User: The target is a tetratricopeptide repeat protein from Actinomycetes: MDSYDAFRKAEELLDSRYPRDAVRVVRRVLDEEPGNAAAWELLGRAHFAAAQLKPAEDAFRRLIELEPTSGWAHTALGLALDRQSRPDEAATMHRLATAMGESPRDTTRVDLVEHDHRD

The starting antibody Fv, numbered sequentially along each chain (H: heavy, L: light, target unprefixed), is: VH: QVQLVQSGAEVKKPGSSVKVSCKASGYTFTTVSMNWVRQAPGQGLEYLGIILSKYDVINYNEKFKGRVTITADKSTSTAYMELSSLRSEDTAVYYCARDAPRLKSKDYLFAVWGQGTMVTVSS VL: DVVMTQSPLSLPVTLGQPASISCRSSQSLLFLDGKSSLYWFQQRPGQSPRRLIYQASNRASGVPDRFSGSGSGTDFTLKISRVEAEDVGVYYCMQAAQFPDTFGQGTKLEIK

This is the structural model for those sequences.
Amino acid sequence: MDSYDAFRKAEELLDSRYPRDAVRVVRRVLDEEPGNAAAWELLGRAHFAAAQLKPAEDAFRRLIELEPTSGWAHTALGLALDRQSRPDEAATMHRLATAMGESPRDTTRVDLVEHDHRD
Amino acid sequence: QVQLVQSGAEVKKPGSSVKVSCKASGYTFTTVSMNWVRQAPGQGLEYLGIILSKYDVINYNEKFKGRVTITADKSTSTAYMELSSLRSEDTAVYYCARDAPRLKSKDYLFAVWGQGTMVTVSS
Amino acid sequence: DVVMTQSPLSLPVTLGQPASISCRSSQSLLFLDGKSSLYWFQQRPGQSPRRLIYQASNRASGVPDRFSGSGSGTDFTLKISRVEAEDVGVYYCMQAAQFPDTFGQGTKLEIK
């Protein structure tokens, strides 16, 4: 299975509520393409959906290394930190995301969890 | 016409097993997920797990892992849920529910439901 | 698991009057795209559940416009603008943000 087909399979697995299977498949993409920002995003989303919060954080930090001005990536990291009860660090990421044009999210009510679907 | 037809009611003794079938028609069985949900009498809904035959992947509610087995027979377009080591609190109506074909939107979950299978666990 | 809490659990309503059902989650259902993974189902007496609302606020196909959903994050509401006799049944909220999917306890709507 080539990297394109593997990436598509991982997306379908995540969308179908198989986040742990999605993690395994997208990691094979990253073994071949360690600079693939879309694959780091998908890995982070899959770990987040599986409630594997530290691995999700690690994936979003790698995404930020590849796309340092991505407001979305900073929001995603902030949400992972919120879920780990690290509000000061999360607030810093949410402020950076806002500075990069991302709309502020209301994090005061919740420990945050979401699925993200690609078009 | 999409239909999900489940096997008939069952009465079981504690400690035994039950296997409920869900025969699908009117769509390509292997390309969409099948969910299993139960409802104890007068109670709410409880999720058991999901199978997608396209990739042979299954995900179980951890509460039931070790007691529930979800399988499918592609040649008969039939999904199965087997619950072992039955207890009186397993008395419930068991439903299969199909997602719609995967789309870019999130409106596909639990699109079509079976009629339900009553399982009664009593001595 | 995400805990879903519905209120009220029993809702007697006069025909033609509005009804409102609350659902709270133990953690945010917000997708990373800003949408909430919250669903509402209706179960009429003796029937299987049917989907009413997806992603907190979108009516499923064939659902009358007297049903509406609102809310974001952890606090969600299902409203029926004018209750009709066919609306009798039990209403469930469900989250699909984190496996396993989990349901609220249900709200039994009755005509008084």

Nothing here is measured, as every structure and effect on binding is a model's prediction.

Suppose L:L30N is introduced. What happens to binding?

Reply: Little change is predicted. L:Leu30 has no steady target contact, and asparagine only grazes Phe48 as the pose shifts. The starting design remains the current lead.

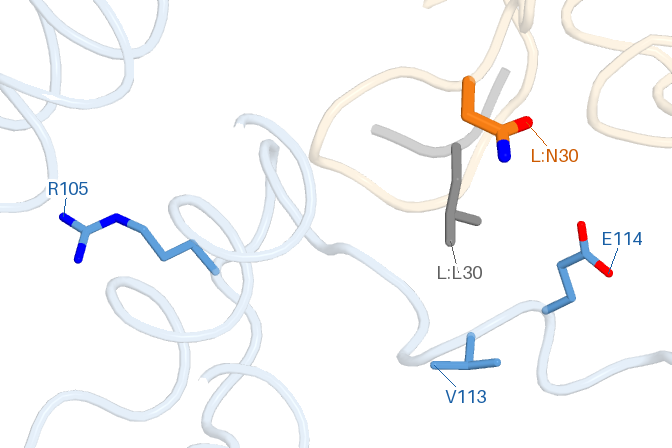
L:L30N with Arg105, Val113 and Glu114, showing the old side chain in gray, the new in orange and target residues in blue. Each close-up shows one of several predicted models, with close polar atoms joined by dashes; some don't hold up in repeat predictions, and the text doesn't count them.

User: Good or bad for binding: H:I51V, L:D33W and L:A96T together?

Reply: Very bad, by prediction. Beforehand, H:Ile51 hydrogen-bonds to Tyr18 through its backbone, L:Asp33 brushes Arg105 and L:Ala96 makes no lasting contact. The variant cannot be placed reliably on the target, so contacts cannot explain the drop or single out a culprit.

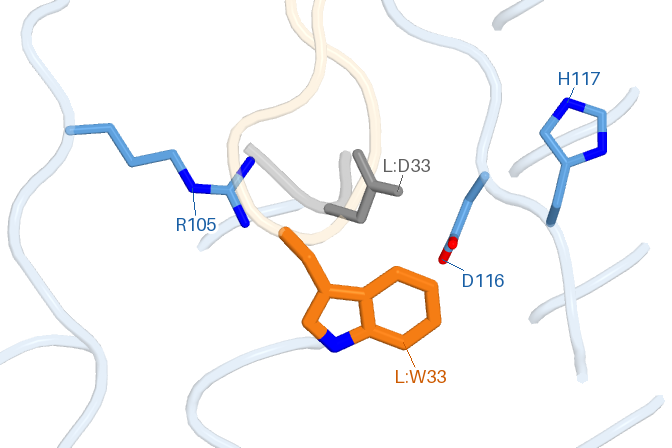
L:D33W, laid onto the earlier pose, with target Arg105, Asp116 and His117.

User: Is the L:A97I variant a stronger or weaker binder than the current lead?

Reply: Stronger in the model, and it becomes the current lead. Unlike alanine, isoleucine lightly touches Phe48, Ala49 and Arg83. The pose shifts: L:Phe31 settles against Phe48 and Ala49, and H:Ser33 hydrogen-bonds to the Ser16 backbone, while H:Asn59 loses its bond to the Arg17 backbone. The benefit may come from this reseating.

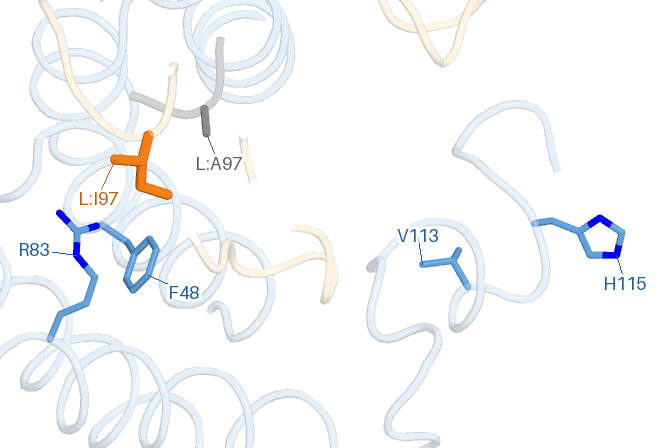
L:A97I with target Phe48, Arg83, Val113 and His115.

User: What would happen to binding with L:F31D?

Reply: It is predicted to improve, so the change stays. The ring of L:Phe31 rests on Phe48 and Ala49, whereas aspartate only skims Phe48 and Leu79. The new pose also puts L:Asp33 near the like-charged Asp106. These contacts do not explain the gain.

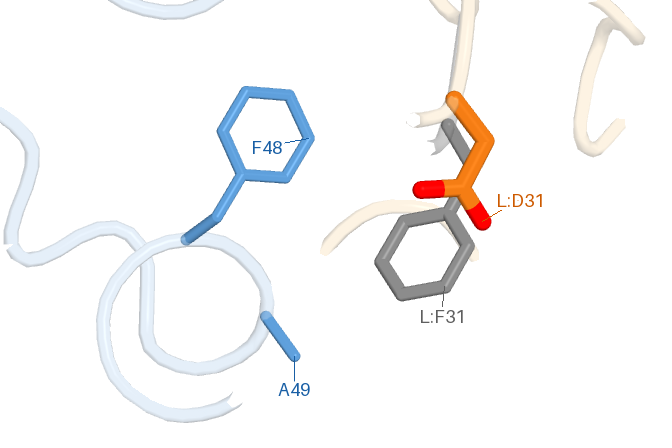
L:F31D with target Phe48 and Ala49.

User: Is H:L109F good or bad for binding?

Reply: Neither, as modelled, so leucine stays. Both side chains lie against Arg17, suggesting that either hydrophobic group serves. The pose moves, losing the H:Ser33 bond to Ser16 but separating L:Asp33 from Asp106.

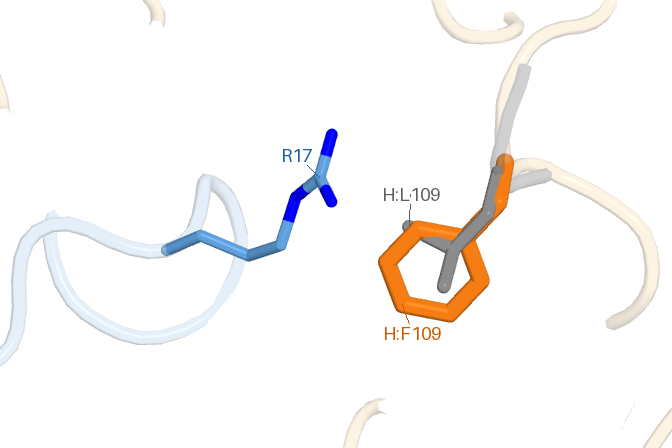
H:L109F with target Arg17.

User: Does H:I51F make a stronger or weaker binder?

Reply: It is predicted to be on par, and is not kept. The hydrogen bond to Tyr18 survives, plausibly because it uses the binder's backbone. H:Ser33 switches its bond from Ser16 to Tyr18.

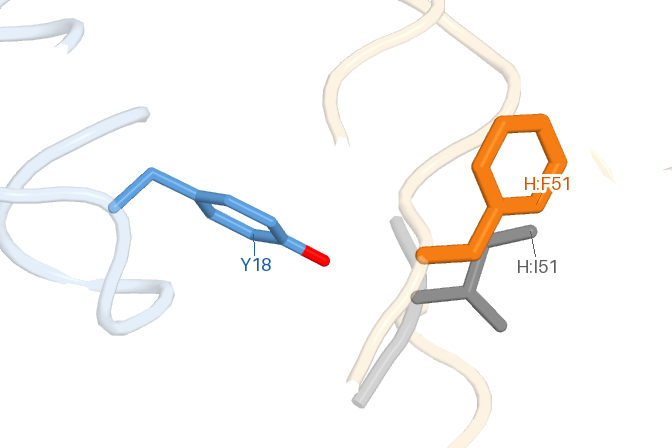
H:I51F with target Tyr18.

User: Suppose L:F99L is introduced. How does binding respond?

Reply: It is expected to improve, making this the current lead. L:Phe99 has no stable target contact, while leucine just reaches Arg17. The smaller side chain may help the Fv settle, and the shifted pose removes the close approach of L:Asp33 to Asp106. That relief alone seems insufficient, since the previous two variants share it.

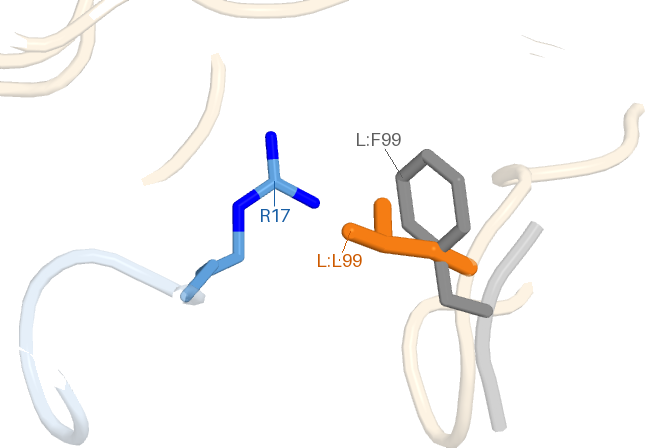
L:F99L with target Arg17.

User: Good or bad for binding: H:L103F?

Reply: Neither, by prediction, and the current lead stands. Neither side chain engages the target consistently, so the added hydrophobic surface apparently goes unused.

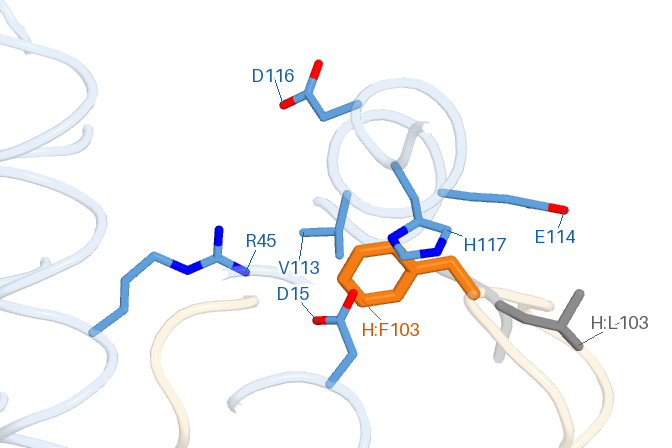
H:L103F with target Asp15, Arg45, Val113 and His117.

User: Is the H:P101R variant stronger or weaker?

Reply: About level in the model, so proline stays. Although the pose moves, neither residue finds a steady partner on the target, and the new charge gains no salt bridge there.

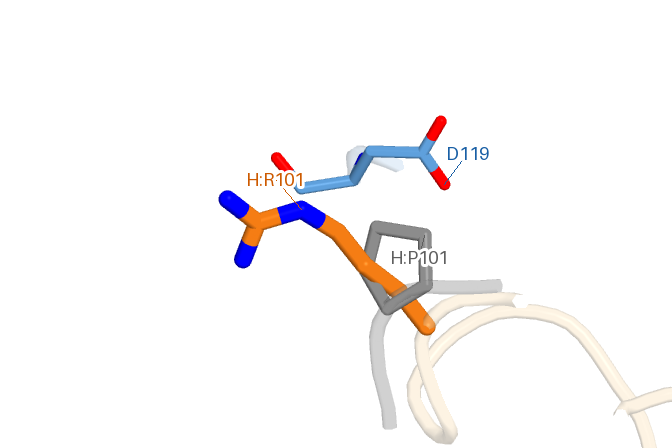
H:P101R with target Asp119.

User: What would L:Y54L do to binding?

Reply: Very little is expected, and it is not adopted. This framework position makes no regular target contact with either residue. The salt bridge from H:Asp99 to Arg17 disappears without an evident cost.

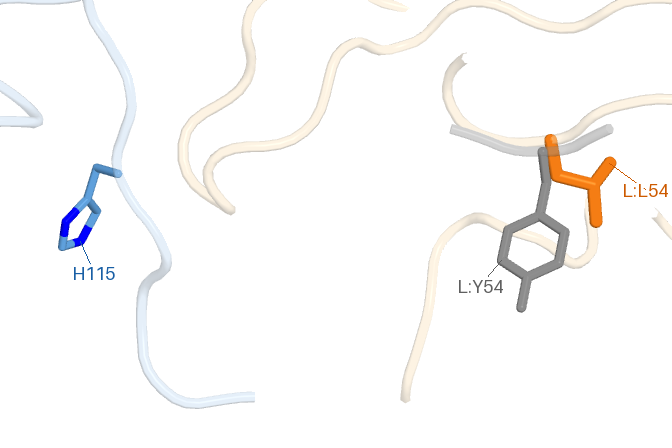
L:Y54L with target His115.

User: Are H:V32Y, H:V57I and H:L103K together good or bad?

Reply: Good, the model predicts, and all three carry forward. H:Tyr32, like the valine, has no steady target contact. H:Ile57 keeps its packing and backbone bond with Tyr18 but trades Leu13 for Asp21. H:Lys103 reaches Asp15, which leucine does not, and H:Arg102 gains a backbone-to-backbone bond there. A positive side chain plausibly suits this acidic spot, but no single change can take the credit.

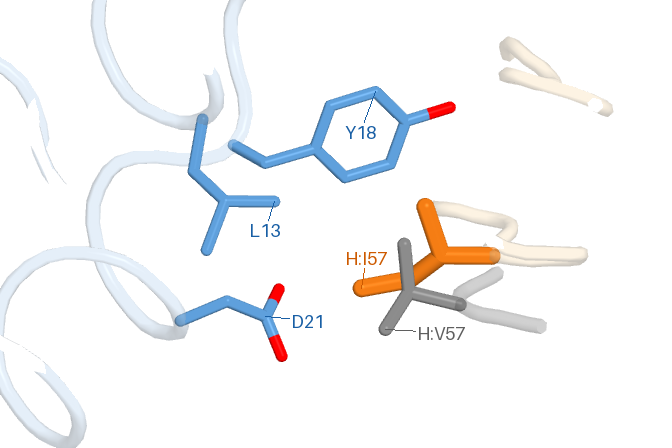
H:V57I with target Leu13, Tyr18 and Asp21.

User: Is H:K103R stronger or weaker than the current lead?

Reply: Neither, as computed, so lysine stays. Arginine retains the Asp15 contact and forms salt bridges with Glu11 and Asp15, but also approaches the positive Arg45. Repulsion may cancel the added attraction.

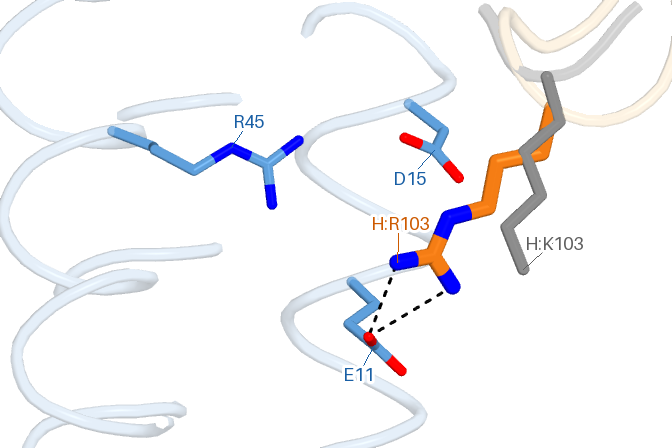
H:K103R with target Glu11, Asp15 and Arg45, the old binder laid onto the new pose.

User: Suppose H:Y55I is introduced. What happens?

Reply: Predicted binding weakens sharply, so tyrosine stays. H:Tyr55 lies across Lys9, Glu12 and Leu13 and hydrogen-bonds to Glu12, while isoleucine keeps only Leu13. The shifted pose also loses the H:Asn35 bond to Arg17 and the L:Leu32 backbone bond to Trp72. This helix seems to need the ring's reach and its hydroxyl.

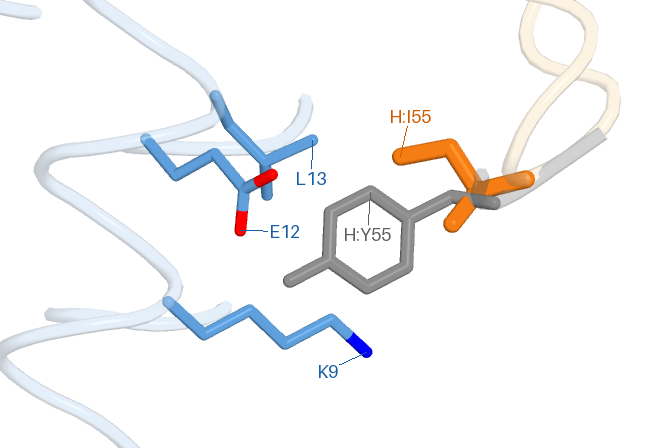
H:Y55I with target Lys9, Glu12 and Leu13.

User: Good or bad: H:Y32A, H:D107P and L:L32W together?

Reply: Very bad in the model, and none is kept. Neither H:Tyr32 nor H:Ala32 engages the target. H:Pro107 gains a contact with Asp15, but H:Lys103 loses its own and H:Arg102 loses its backbone bond. L:Leu32 nestles among Arg45, Phe48, Phe60, Ala76 and Leu79 and bonds to Trp72, whereas tryptophan retains only Arg45. It may be too bulky for this mostly hydrophobic pocket, though its effect is not isolated.

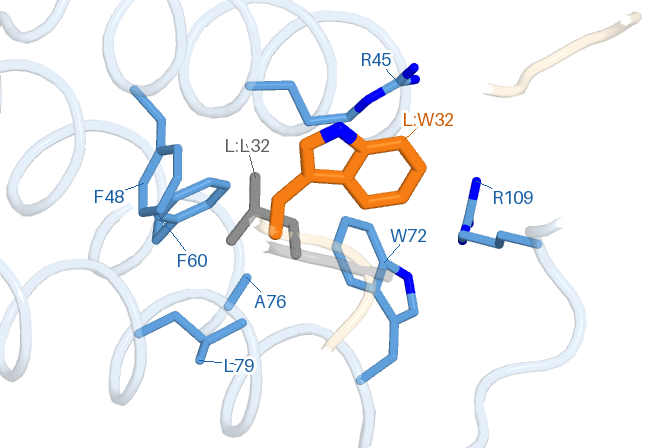
L:L32W with target Arg45, Phe48, Phe60, Trp72, Ala76 and Leu79.

User: Is the H:Y108G variant stronger or weaker?

Reply: Predicted binding is about equal, so the current lead holds. H:Tyr108 only brushes Asp15 and Arg17. Glycine gives up those touches, and H:Lys103 slips off Asp15, suggesting that none of these contacts is essential.

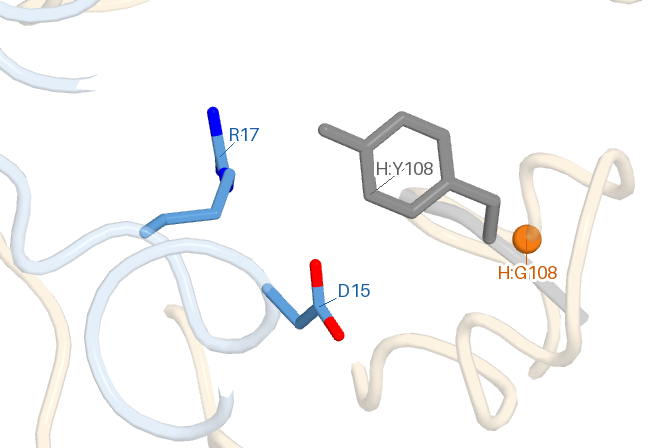
H:Y108G with target Asp15 and Arg17.

User: What would happen with L:S28E?

Reply: Binding is expected to weaken, so serine stays. Both residues merely graze Arg83, and glutamate forms no salt bridge with it. As the pose shifts, L:Gln27 loses its hydrogen bond to Arg83, which may outweigh a new salt bridge between L:Asp33 and Arg45.

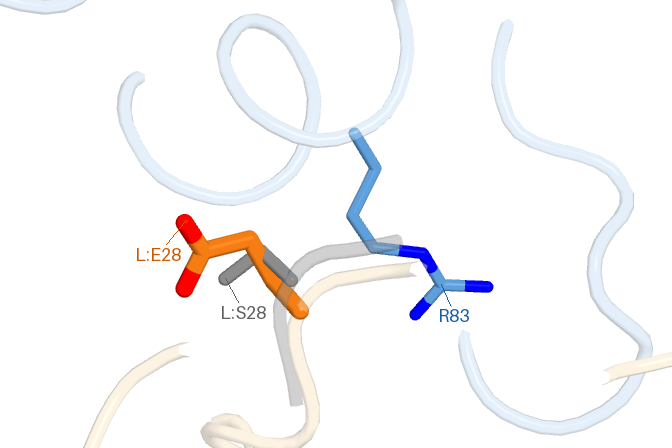
L:S28E with target Arg83.

User: Good or bad for binding: H:I50W, H:K104V and H:L109W together?

Reply: Bad, with a large predicted loss, so none is kept. H:Trp50 presses on Arg17 and Tyr18 but lacks isoleucine's backbone bond to Tyr18. H:Val104 loses lysine's faint touch on His117, and H:Trp109, like leucine, rests on Arg17. The H:Asn35 bond to Arg17, H:Asn59 packing with Tyr18 and L:Leu32 bond to Trp72 all disappear. Two tryptophans may crowd Arg17, but the changes cannot be separated.

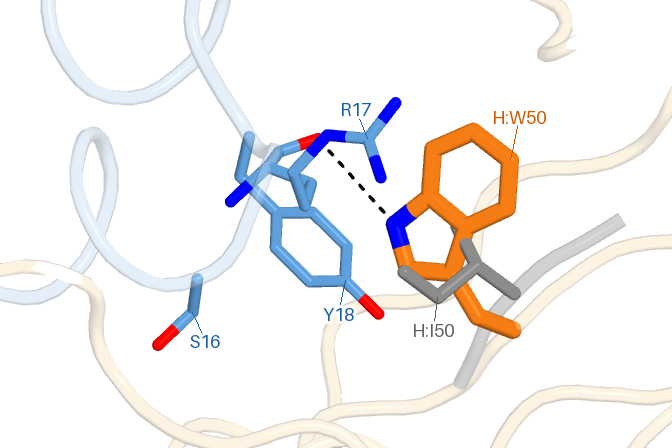
H:I50W with target Ser16, Arg17 and Tyr18.

User: Which design is best overall, and what does this target want?

Reply: The best carries L:A97I, L:F31D, L:F99L, H:V32Y, H:V57I and H:L103K. Its interface is confidently modelled, and its predicted binding is far better than the starting design's.

Its sequence is: VH: QVQLVQSGAEVKKPGSSVKVSCKASGYTFTTYSMNWVRQAPGQGLEYLGIILSKYDIINYNEKFKGRVTITADKSTSTAYMELSSLRSEDTAVYYCARDAPRKKSKDYLFAVWGQGTMVTVSS VL: DVVMTQSPLSLPVTLGQPASISCRSSQSLLDLDGKSSLYWFQQRPGQSPRRLIYQASNRASGVPDRFSGSGSGTDFTLKISRVEAEDVGVYYCMQAIQLPDTFGQGTKLEIK

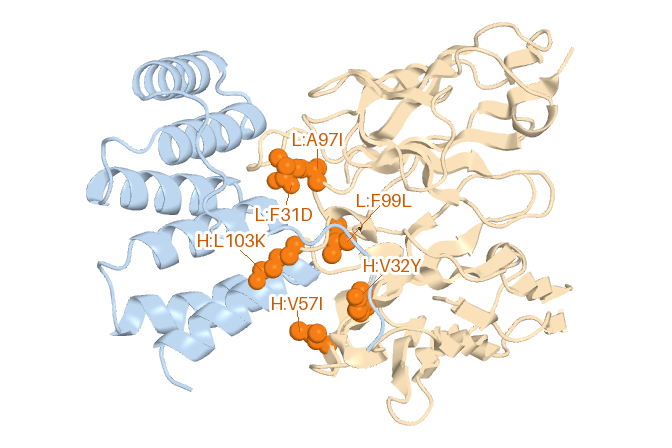
The final complex, with the target pale blue, the binder pale orange and side chains that differ from the start as orange spheres.

The predictions favor a close grip on the target's Arg17 and Tyr18 loop. Arg17 takes acidic partners at H:Asp99 and L:Asp101, a hydrogen bond from H:Asn35 and hydrophobic packing from H:Ile50 and H:Leu109, where phenylalanine also serves. Tyr18 is held by backbone bonds from H:Ile50, H:Ile51, H:Leu52 and H:Ile57.

On the adjoining helix, they favor the ring and hydroxyl of H:Tyr55, with basic H:Lys54 at Glu12 and H:Arg102 and H:Lys103 beside Asp15. Across the site, they favor the modest hydrophobic bulk of L:Leu32 near Phe48 and Leu79, while L:Ile97 packs against Arg83 and L:Gln27 and L:Gln98 hydrogen-bond to it.

They argue against shortening H:Tyr55 to isoleucine or replacing L:Ser28 with glutamate. Less certainly, because those changes come in groups, they also disfavor tryptophan in the L:Leu32 pocket or around Arg17.